The target is a hotdog fold thioesterase from Bacillus aquiflavi, possibly a single domain of it: MGITNDLLNIHDTVNGGVIFSLADIAFAIASNTYDQIAVGINANINFIEAVKLDDQLEATAREISKNQRLGLYHMEVKNKQGQLVATAGGTVYRKKNK

The starting design is an 87-residue minibinder: DLELRLRRLLRKLSPIPEIIIKLVNPVPPAGGDESAAAKAAEAASESLSEIVRILRRLLRRARRSGRIRVVLLSDSGDEPVYVADVN

Co-folded model of the target and the binder:
Amino acid sequence: MGITNDLLNIHDTVNGGVIFSLADIAFAIASNTYDQIAVGINANINFIEAVKLDDQLEATAREISKNQRLGLYHMEVKNKQGQLVATAGGTVYRKKNK
Amino acid sequence: DLELRLRRLLRKLSPIPEIIIKLVNPVPPAGGDESAAAKAAEAASESLSEIVRILRRLLRRARRSGRIRVVLLSDSGDEPVYVADVN
Repeated sequence: MGITNDLLNIHDTVNGGVIFSLADIAFAIASNTYDQIAVGINANINFIEAVKLDDQLEATAREISKNQRLGLYHMEVKNKQGQLVATAGGTVYRKKNK
Repeated sequence: DLELRLRRLLRKLSPIPEIIIKLVNPVPPAGGDESAAAKAAEAASESLSEIVRILRRLLRRARRSGRIRVVLLSDSGDEPVYVADVN
């Protein structure tokens, strides 16, 4: 994708929201593999490359740090060529009830 | 609730035909106990099984085509511990 004017609809609409939603799904799944309710309190994303919607996308979520209250996660989204198209970070707060 | 969150997110992904979700949850034992690491990996796999059932239900109810695979990887990120095709 780049910053050319012919990509304005891609930049403002589908690719960004789709990529963020995929990273957020990976985040939601990774953070809810413990027997605790996890509430997302922070999330961010950086978009790197444009993506065509008929591509295969791979979202990876890695647990960076965890204690009883907080979990930190790093997400990466790659296309089928293995090119990094986005990175994201997220934080969850964990409640003690299960 | 996780199911509602996943439902909303999946609706936004409907144009993408193929998705792989990889999770790397290292489970280093606090005391260096390989038994504790194995138990943690097993618990994570059981939790993922439940989440996969939710995803399958959501895709079936929405009658959506499209392929979603969920993979739990070891700490090194090169060995799958759990793999499921959701659809």

The site combines a helix, a strand edge and nearby loops. The target's helical face, from V18 to N32, is largely hydrophobic, with polar groups at S21, D24 and N32. The binder's first helix lies along it, and the second reaches I29, N32 and T33. The binder's first strand pairs backbone to backbone with the target's L57 to E63 stretch, and the binder loop that follows passes T33 and E63.

All structures here are modeled, and the effects on binding are estimates that no experiment has checked. Each round alters the parent sequence, meaning the best design up to that point.

## Round 1

The interaction between the target and the I16V, N25S, I51L variant is predicted to suffer badly. In the binder's loops, V16 no longer reaches the target's V18, and S25 drops the hydrogen bond that asparagine makes to the target's T33. On the second helix, L51 keeps the target's I29 but loses N32. Shorter loop side chains may simply fall short, though the three changes cannot be separated. None is kept.

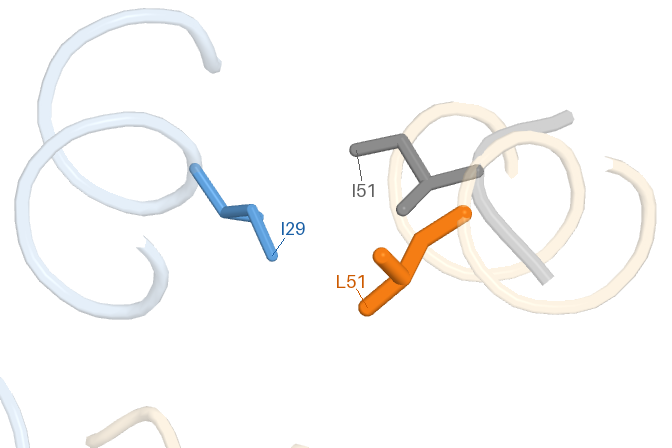
I51L beside the target's I29, with the old binder overlaid on the new pose; the old side chain is gray, the new one orange and target residues blue. In every panel, a dashed line is a polar contact in that particular model; only those that persist from model to model count as bonds in the text.

## Round 2

L9N, E18G and I20L together are a predicted gain for binding. On the first helix, N9 retains leucine's contacts with the target's S21, D24 and I25 and adds hydrogen bonds to S21 and D24, so an amide plausibly suits this polar patch. On the strand, G18 gives up the target's Q56 but stays paired with L57, and L20 makes the same contacts as isoleucine. The credit belongs to the set, which becomes the parent sequence.

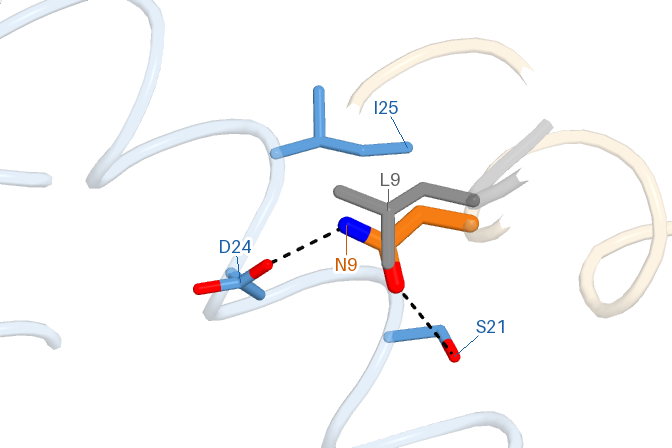
L9N with the target's S21, D24 and I25.

## Round 3

Judged against the parent sequence, the I16V, L20K, V24M variant's modeled hold on the target is much looser. Binder K20 forms a salt bridge with the target's E58 but loses the backbone bond to L57. Binder M24 only grazes E63, without valine's pairing to A61 and E63, and V16 again loses its hydrophobic contacts. The binder shifts position, suggesting that a new charge pair cannot make up for a frayed strand. The changes are dropped.

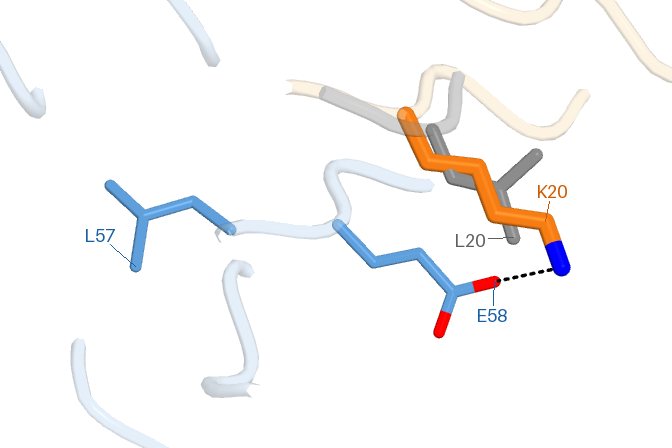
L20K near the target's L57 and E58.

## Round 4

P26V on the binder raises predicted binding over the parent sequence. Proline, in the loop after the strand, rests against the target's E63. Valine instead meets A30 and T33 and makes a backbone hydrogen bond to T33. The neighboring binder N25 gains hydrogen bonds to the target's E63 backbone and K66, while binder S47 loses its bond to T33. Removing the proline ring probably lets the loop settle with a small hydrophobic group against the helix end. This variant is the new parent sequence.

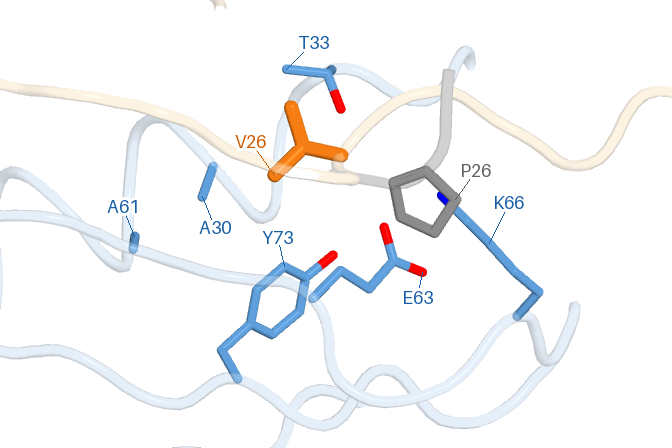
P26V among the target's A30, T33, A61, E63, K66 and Y73, with the old binder overlaid on the new pose.

## Round 5

The interaction between the target and the K22I variant is expected to suffer. Isoleucine keeps this strand position's backbone pairing and its contact with the target's E58 and T60, but cannot form lysine's salt bridge to E58. The binder's loop also loses its bonds to the target's K66. Since the pairing survives, the missing positive charge is the likeliest cause. Lysine stays.

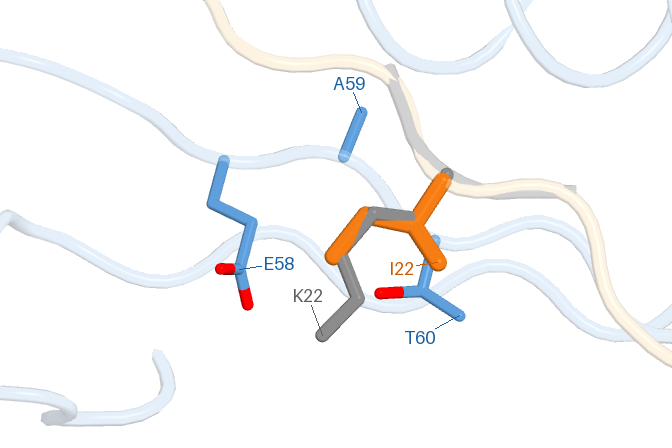
K22I beside the target's E58, A59 and T60.

## Round 6

N25E is a large predicted loss for binding. Asparagine ties the binder's loop to the target's E63 backbone and K66. Glutamate bonds to the target's T33 instead and brings a negative charge close to E63, while binder V26 loses the target's A30. Charge repulsion and the loss of an amide donor probably unseat the loop. The change is rejected.

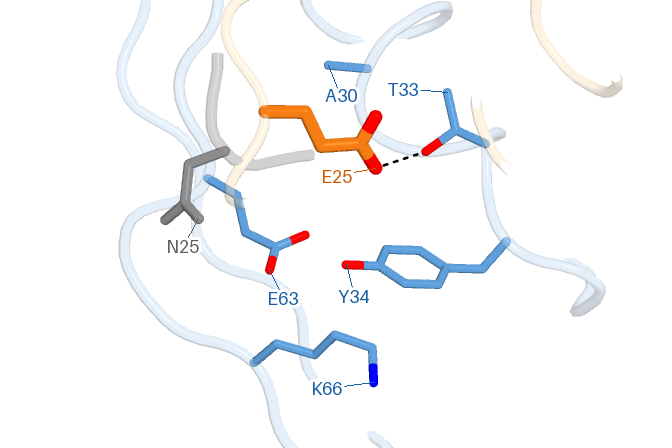
N25E with the target's A30, T33, Y34, E63 and K66.

## Round 7

With R5F, I19G and V27T, the modeled hold on the target is far looser than the parent sequence's. On the first helix, F5 still lies against the target's D24 and A28, but arginine's salt bridge is gone, as is binder N9's bond to D24. Glycine at strand position 19 removes the contact with the target's L22, and T27 loses the loop's backbone bond to K66. Leaving D24 without these partners and stripping a strand side chain could both be costly. The parent sequence stands.

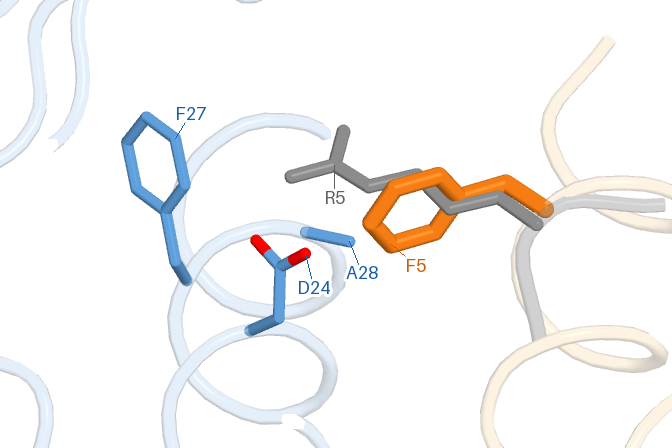
R5F near the target's D24, F27 and A28.

## Round 8

P15Q on the binder leaves predicted binding about level with the parent sequence. In the loop after the first helix, proline only skims the target's L53, whereas glutamine rests against it. Binder L13 meanwhile loses the target's S21 and I25, so the small gains and losses may cancel. Proline is retained.

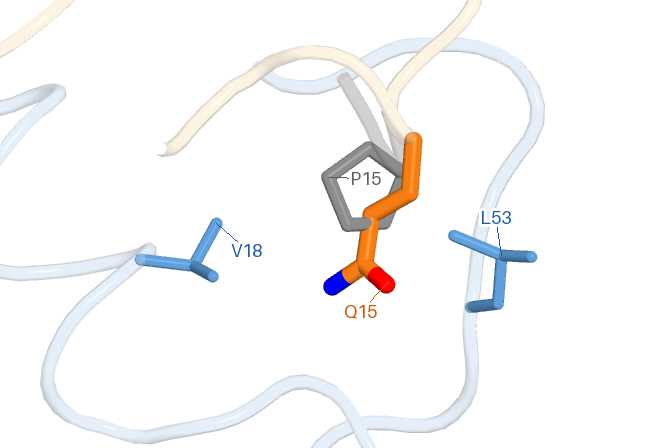
P15Q beside the target's V18 and L53.

## Round 9

The target's interaction with the L6F, L48F, L55M variant suffers in the prediction. On the first helix, F6 trades leucine's contact with the target's I25 for A28 and I29. On the second, F48 and M55 both reach I29, which the leucines hardly meet, while binder L2 loses the target's A28. Three larger side chains converging on I29 may crowd the helices, although the contacts do not establish this. All three are dropped.

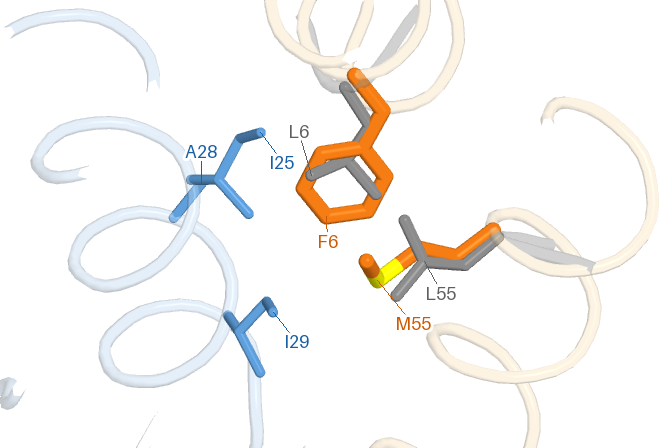
L6F and L55M around the target's I25, A28 and I29.

## Round 10

I19L, P28R and L48F amount to a heavy loss for computed binding. Binder L19 keeps the strand's contact with the target's L22, and F48 finds no lasting partner. In the loop, R28 leaves the target's Y34 to form a salt bridge and a hydrogen bond with E63. At the strand's other end, binder I16 and P17 lose the target's L57, D54 and D55. These contacts do not readily explain so large a drop, and the set is discarded.

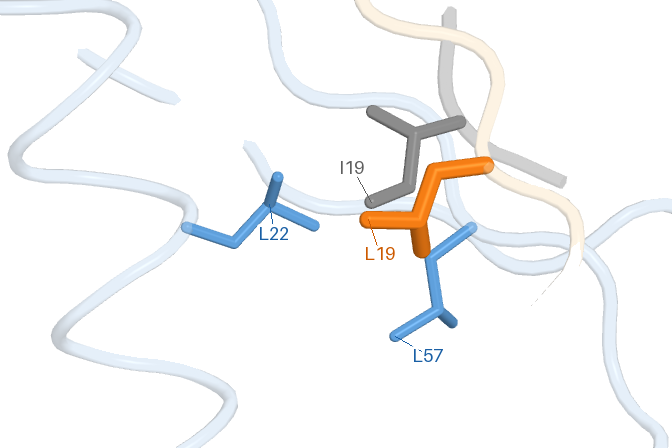
I19L near the target's L22 and L57.

## Round 11

Against the parent sequence, the I16V, L23I, P28I variant's hold is predicted to be much looser. Binder L23 normally points from the strand toward the target's I29 and A30. Isoleucine sits by E58 and pairs with A59 instead, which suggests that the strand has slipped as the binder repositions. Binder V16 only brushes the target's V14 and V18, and I28 loses Y34. No one change can be blamed, and none is carried forward.

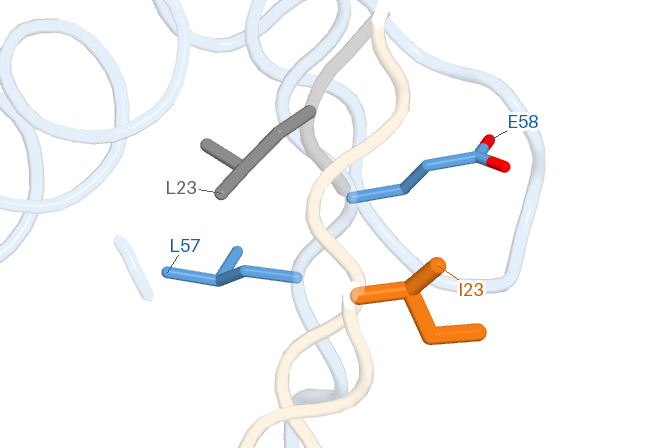
L23I by the target's L57 and E58, with the old binder overlaid on the new pose.

## Round 12

E79Y on the binder leaves computed binding essentially flat. Neither glutamate nor tyrosine at this loop position has a consistent contact with the target. Binder N25 and V27 each lose a bond to the target's K66 without apparent cost, hinting that these bonds are dispensable. The parent sequence is unchanged.

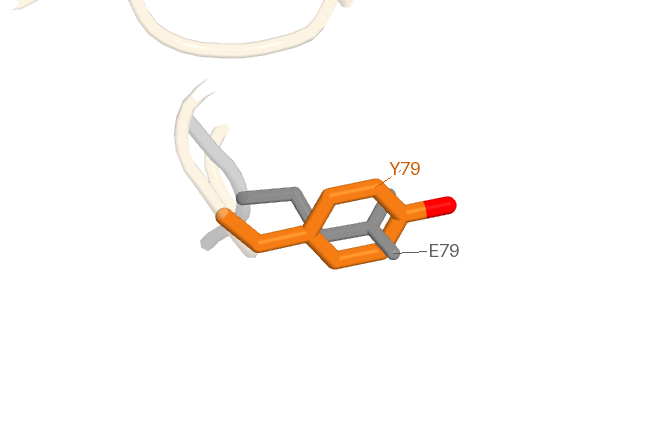
E79Y, with no target residue close enough to be drawn.

## Round 13

The interaction between the target and the V27H variant is predicted to be largely unaffected. Valine contributes a backbone bond to the target's K66, whereas histidine hydrogen-bonds to T33 and lies against T33 and Y34. Binder N25 releases K66, and V26 loses its backbone bond to T33. The loop seems to swap one set of polar contacts for a comparable one. Valine stays.

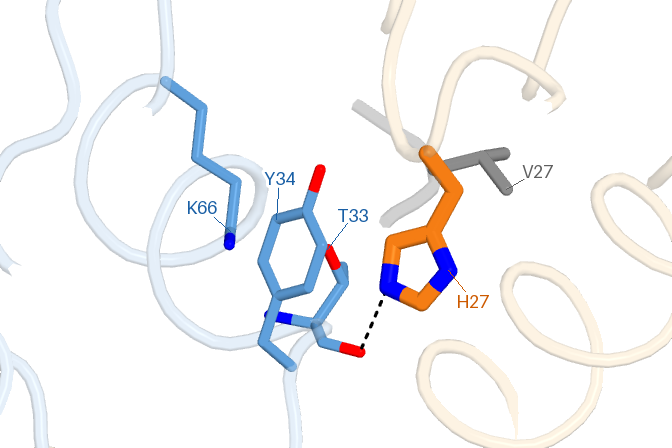
V27H with the target's T33, Y34 and K66.

## Round 14

L2I, L48F and L55K are together a large loss for modeled binding. Binder I2 preserves the contacts with the target's A28 and N32, F48 reaches I29, and K55 has no stable partner. Along the first helix, binder R5, N9 and L13 lose contact with the target's A28, D24 and S21, respectively. Added bulk and charge on the second helix may disturb how the first is seated, but the cause is not isolated. The changes are rejected.

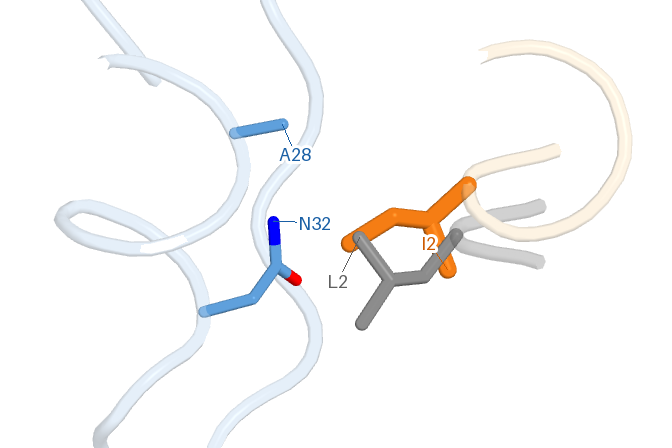
L2I beside the target's A28 and N32.

## Round 15

Compared with the parent sequence, the I21Q, K22L, P28R variant has a looser predicted hold. Binder Q21 leaves the target's A26 for Q56. Binder L22 gives up both the salt bridge to E58 and the pairing with A59 and A61, meeting the target's own L22 instead. In the loop, R28 keeps the target's Y34 and bonds to T33. The binder moves, plausibly because its strand has lost the pattern of a hydrophobic residue facing the helix and a charged one facing E58. Nothing is kept.

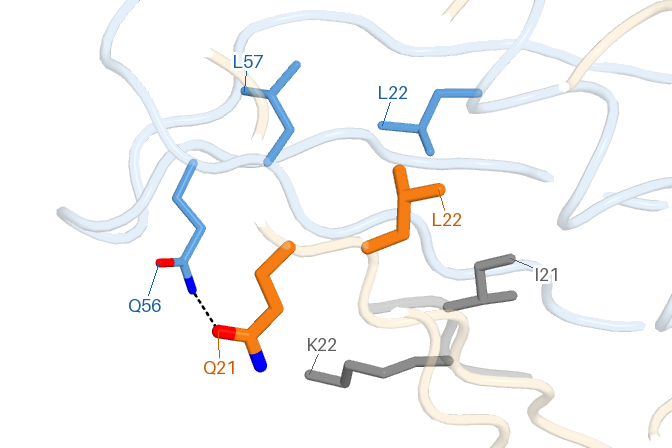
K22L and I21Q near the target's L22, Q56 and L57, with the old binder overlaid on the new pose.

## Round 16

G18H on the binder gives about the same expected binding as the parent sequence. Histidine keeps glycine's backbone bond to the target's L57, adds one to D55 and rests against D55 and Q56. Binder I16, however, moves from the target's V14 and V18 toward Q56. The extra contact at the start of the strand seems to be offset by this hydrophobic loss. Glycine remains.

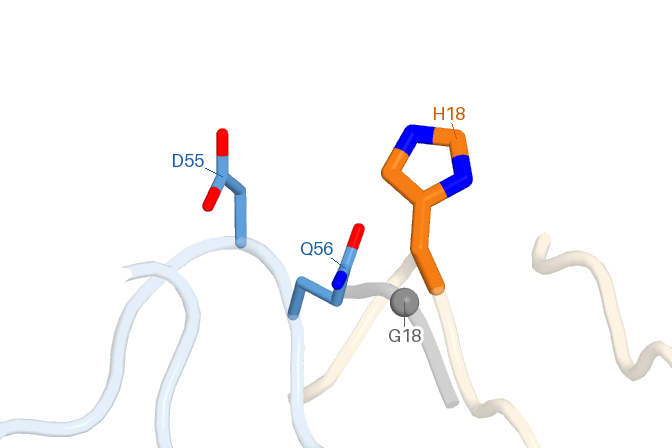
G18H beside the target's D55 and Q56.

## Round 17

The target's interaction with the N9D, P17T, V27L variant shows no clear predicted difference. Binder D9 still sits against the target's S21, D24 and I25, but loses asparagine's hydrogen bonds and puts a like charge near D24. In the loops, T17 makes only glancing contact with the target's D55 and Q56, and L27 keeps the backbone bond to K66. The contacts do not explain this tolerance, which cautions against crediting N9's hydrogen bonds for the earlier gain. The parent sequence stands.

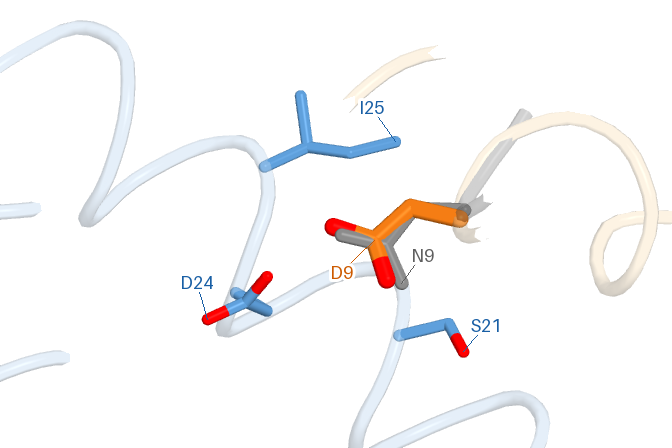
N9D with the target's S21, D24 and I25.

## Round 18

G18W, V26L and A44P are a predicted loss for binding. Binder W18 keeps the pairing with the target's L57 and adds contact with Q56. Binder L26 still meets A30 and T33 but loses the backbone bond to T33, and the loop's backbone releases the target's K66. P44 loses alanine's faint contact with T33 and could distort the binder's second helix. The cause remains unresolved, and the set is dropped.

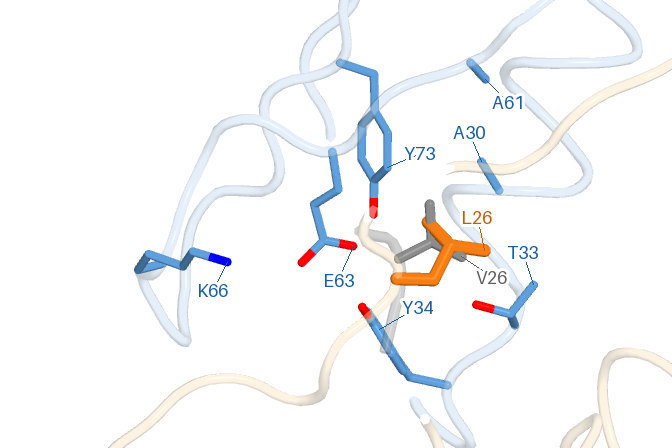
V26L among the target's A30, T33, Y34, A61, E63, K66 and Y73.

## Round 19

The L20I, K22I, A62Q variant's modeled hold is looser than the parent sequence's. Binder I20 and I22 lose their backbone pairing and only graze the target's L57 and A59. The E58 salt bridge disappears, and binder V24 loses its backbone bond to the target's E63. Position 62, on the second helix, stays clear of the target. K22I is unfavorable alone and probably contributes here, while isoleucine at 20 pairs normally in the starting design. The changes are not kept.

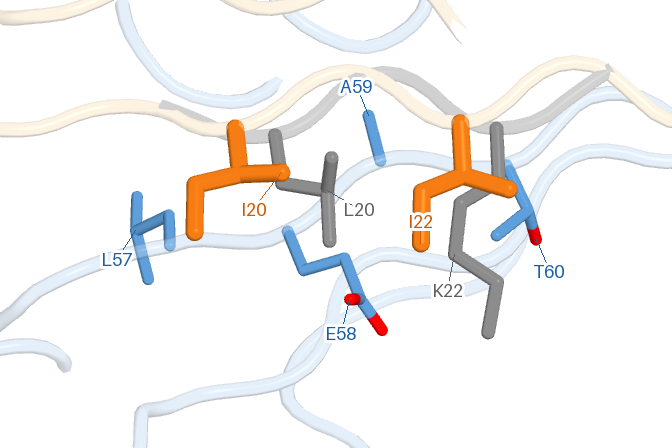
K22I and L20I along the target's L57, E58, A59 and T60.

## What the predictions favor

The best design overall comes from round 4 and carries L9N, E18G, I20L and P26V. Its interface is modeled with confidence, and it is predicted to bind better than the start: DLELRLRRNLRKLSPIPGILIKLVNVVPPAGGDESAAAKAAEAASESLSEIVRILRRLLRRARRSGRIRVVLLSDSGDEPVYVADVN

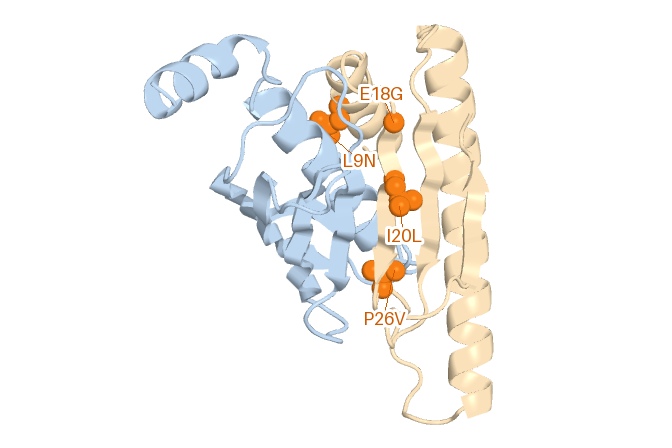
The final complex, with the target pale blue, the binder pale orange and the side chains that differ from the start shown as orange spheres.

The predictions favor a binder strand, positions 18 to 24, paired along the target's L57 to E63 edge. Hydrophobic side chains at binder positions 19, 21 and 23 face the target's helix, and lysine at 22 meets E58. The following loop does best with a neutral amide at 25, near the target's E63, and valine at 26, against A30 and T33. Single changes support these choices at 22, 25 and 26 most directly.

On the target's helical face, the favored design places binder leucines 6, 10 and 13 against I25, I16 against V18, and I51 against I29. Binder R5 and N9 meet the target's D24, although aspartate at 9 is tolerated in one combination. Binder positions 15, 18, 27 and 79 accept some variation without a predicted gain.

The predictions argue against glutamate at binder position 25, a hydrophobic replacement for K22, and changes that pull the strand out of register. I16V, L48F and replacements of P28 also warrant caution: every variant carrying one fares worse, though none is tested alone.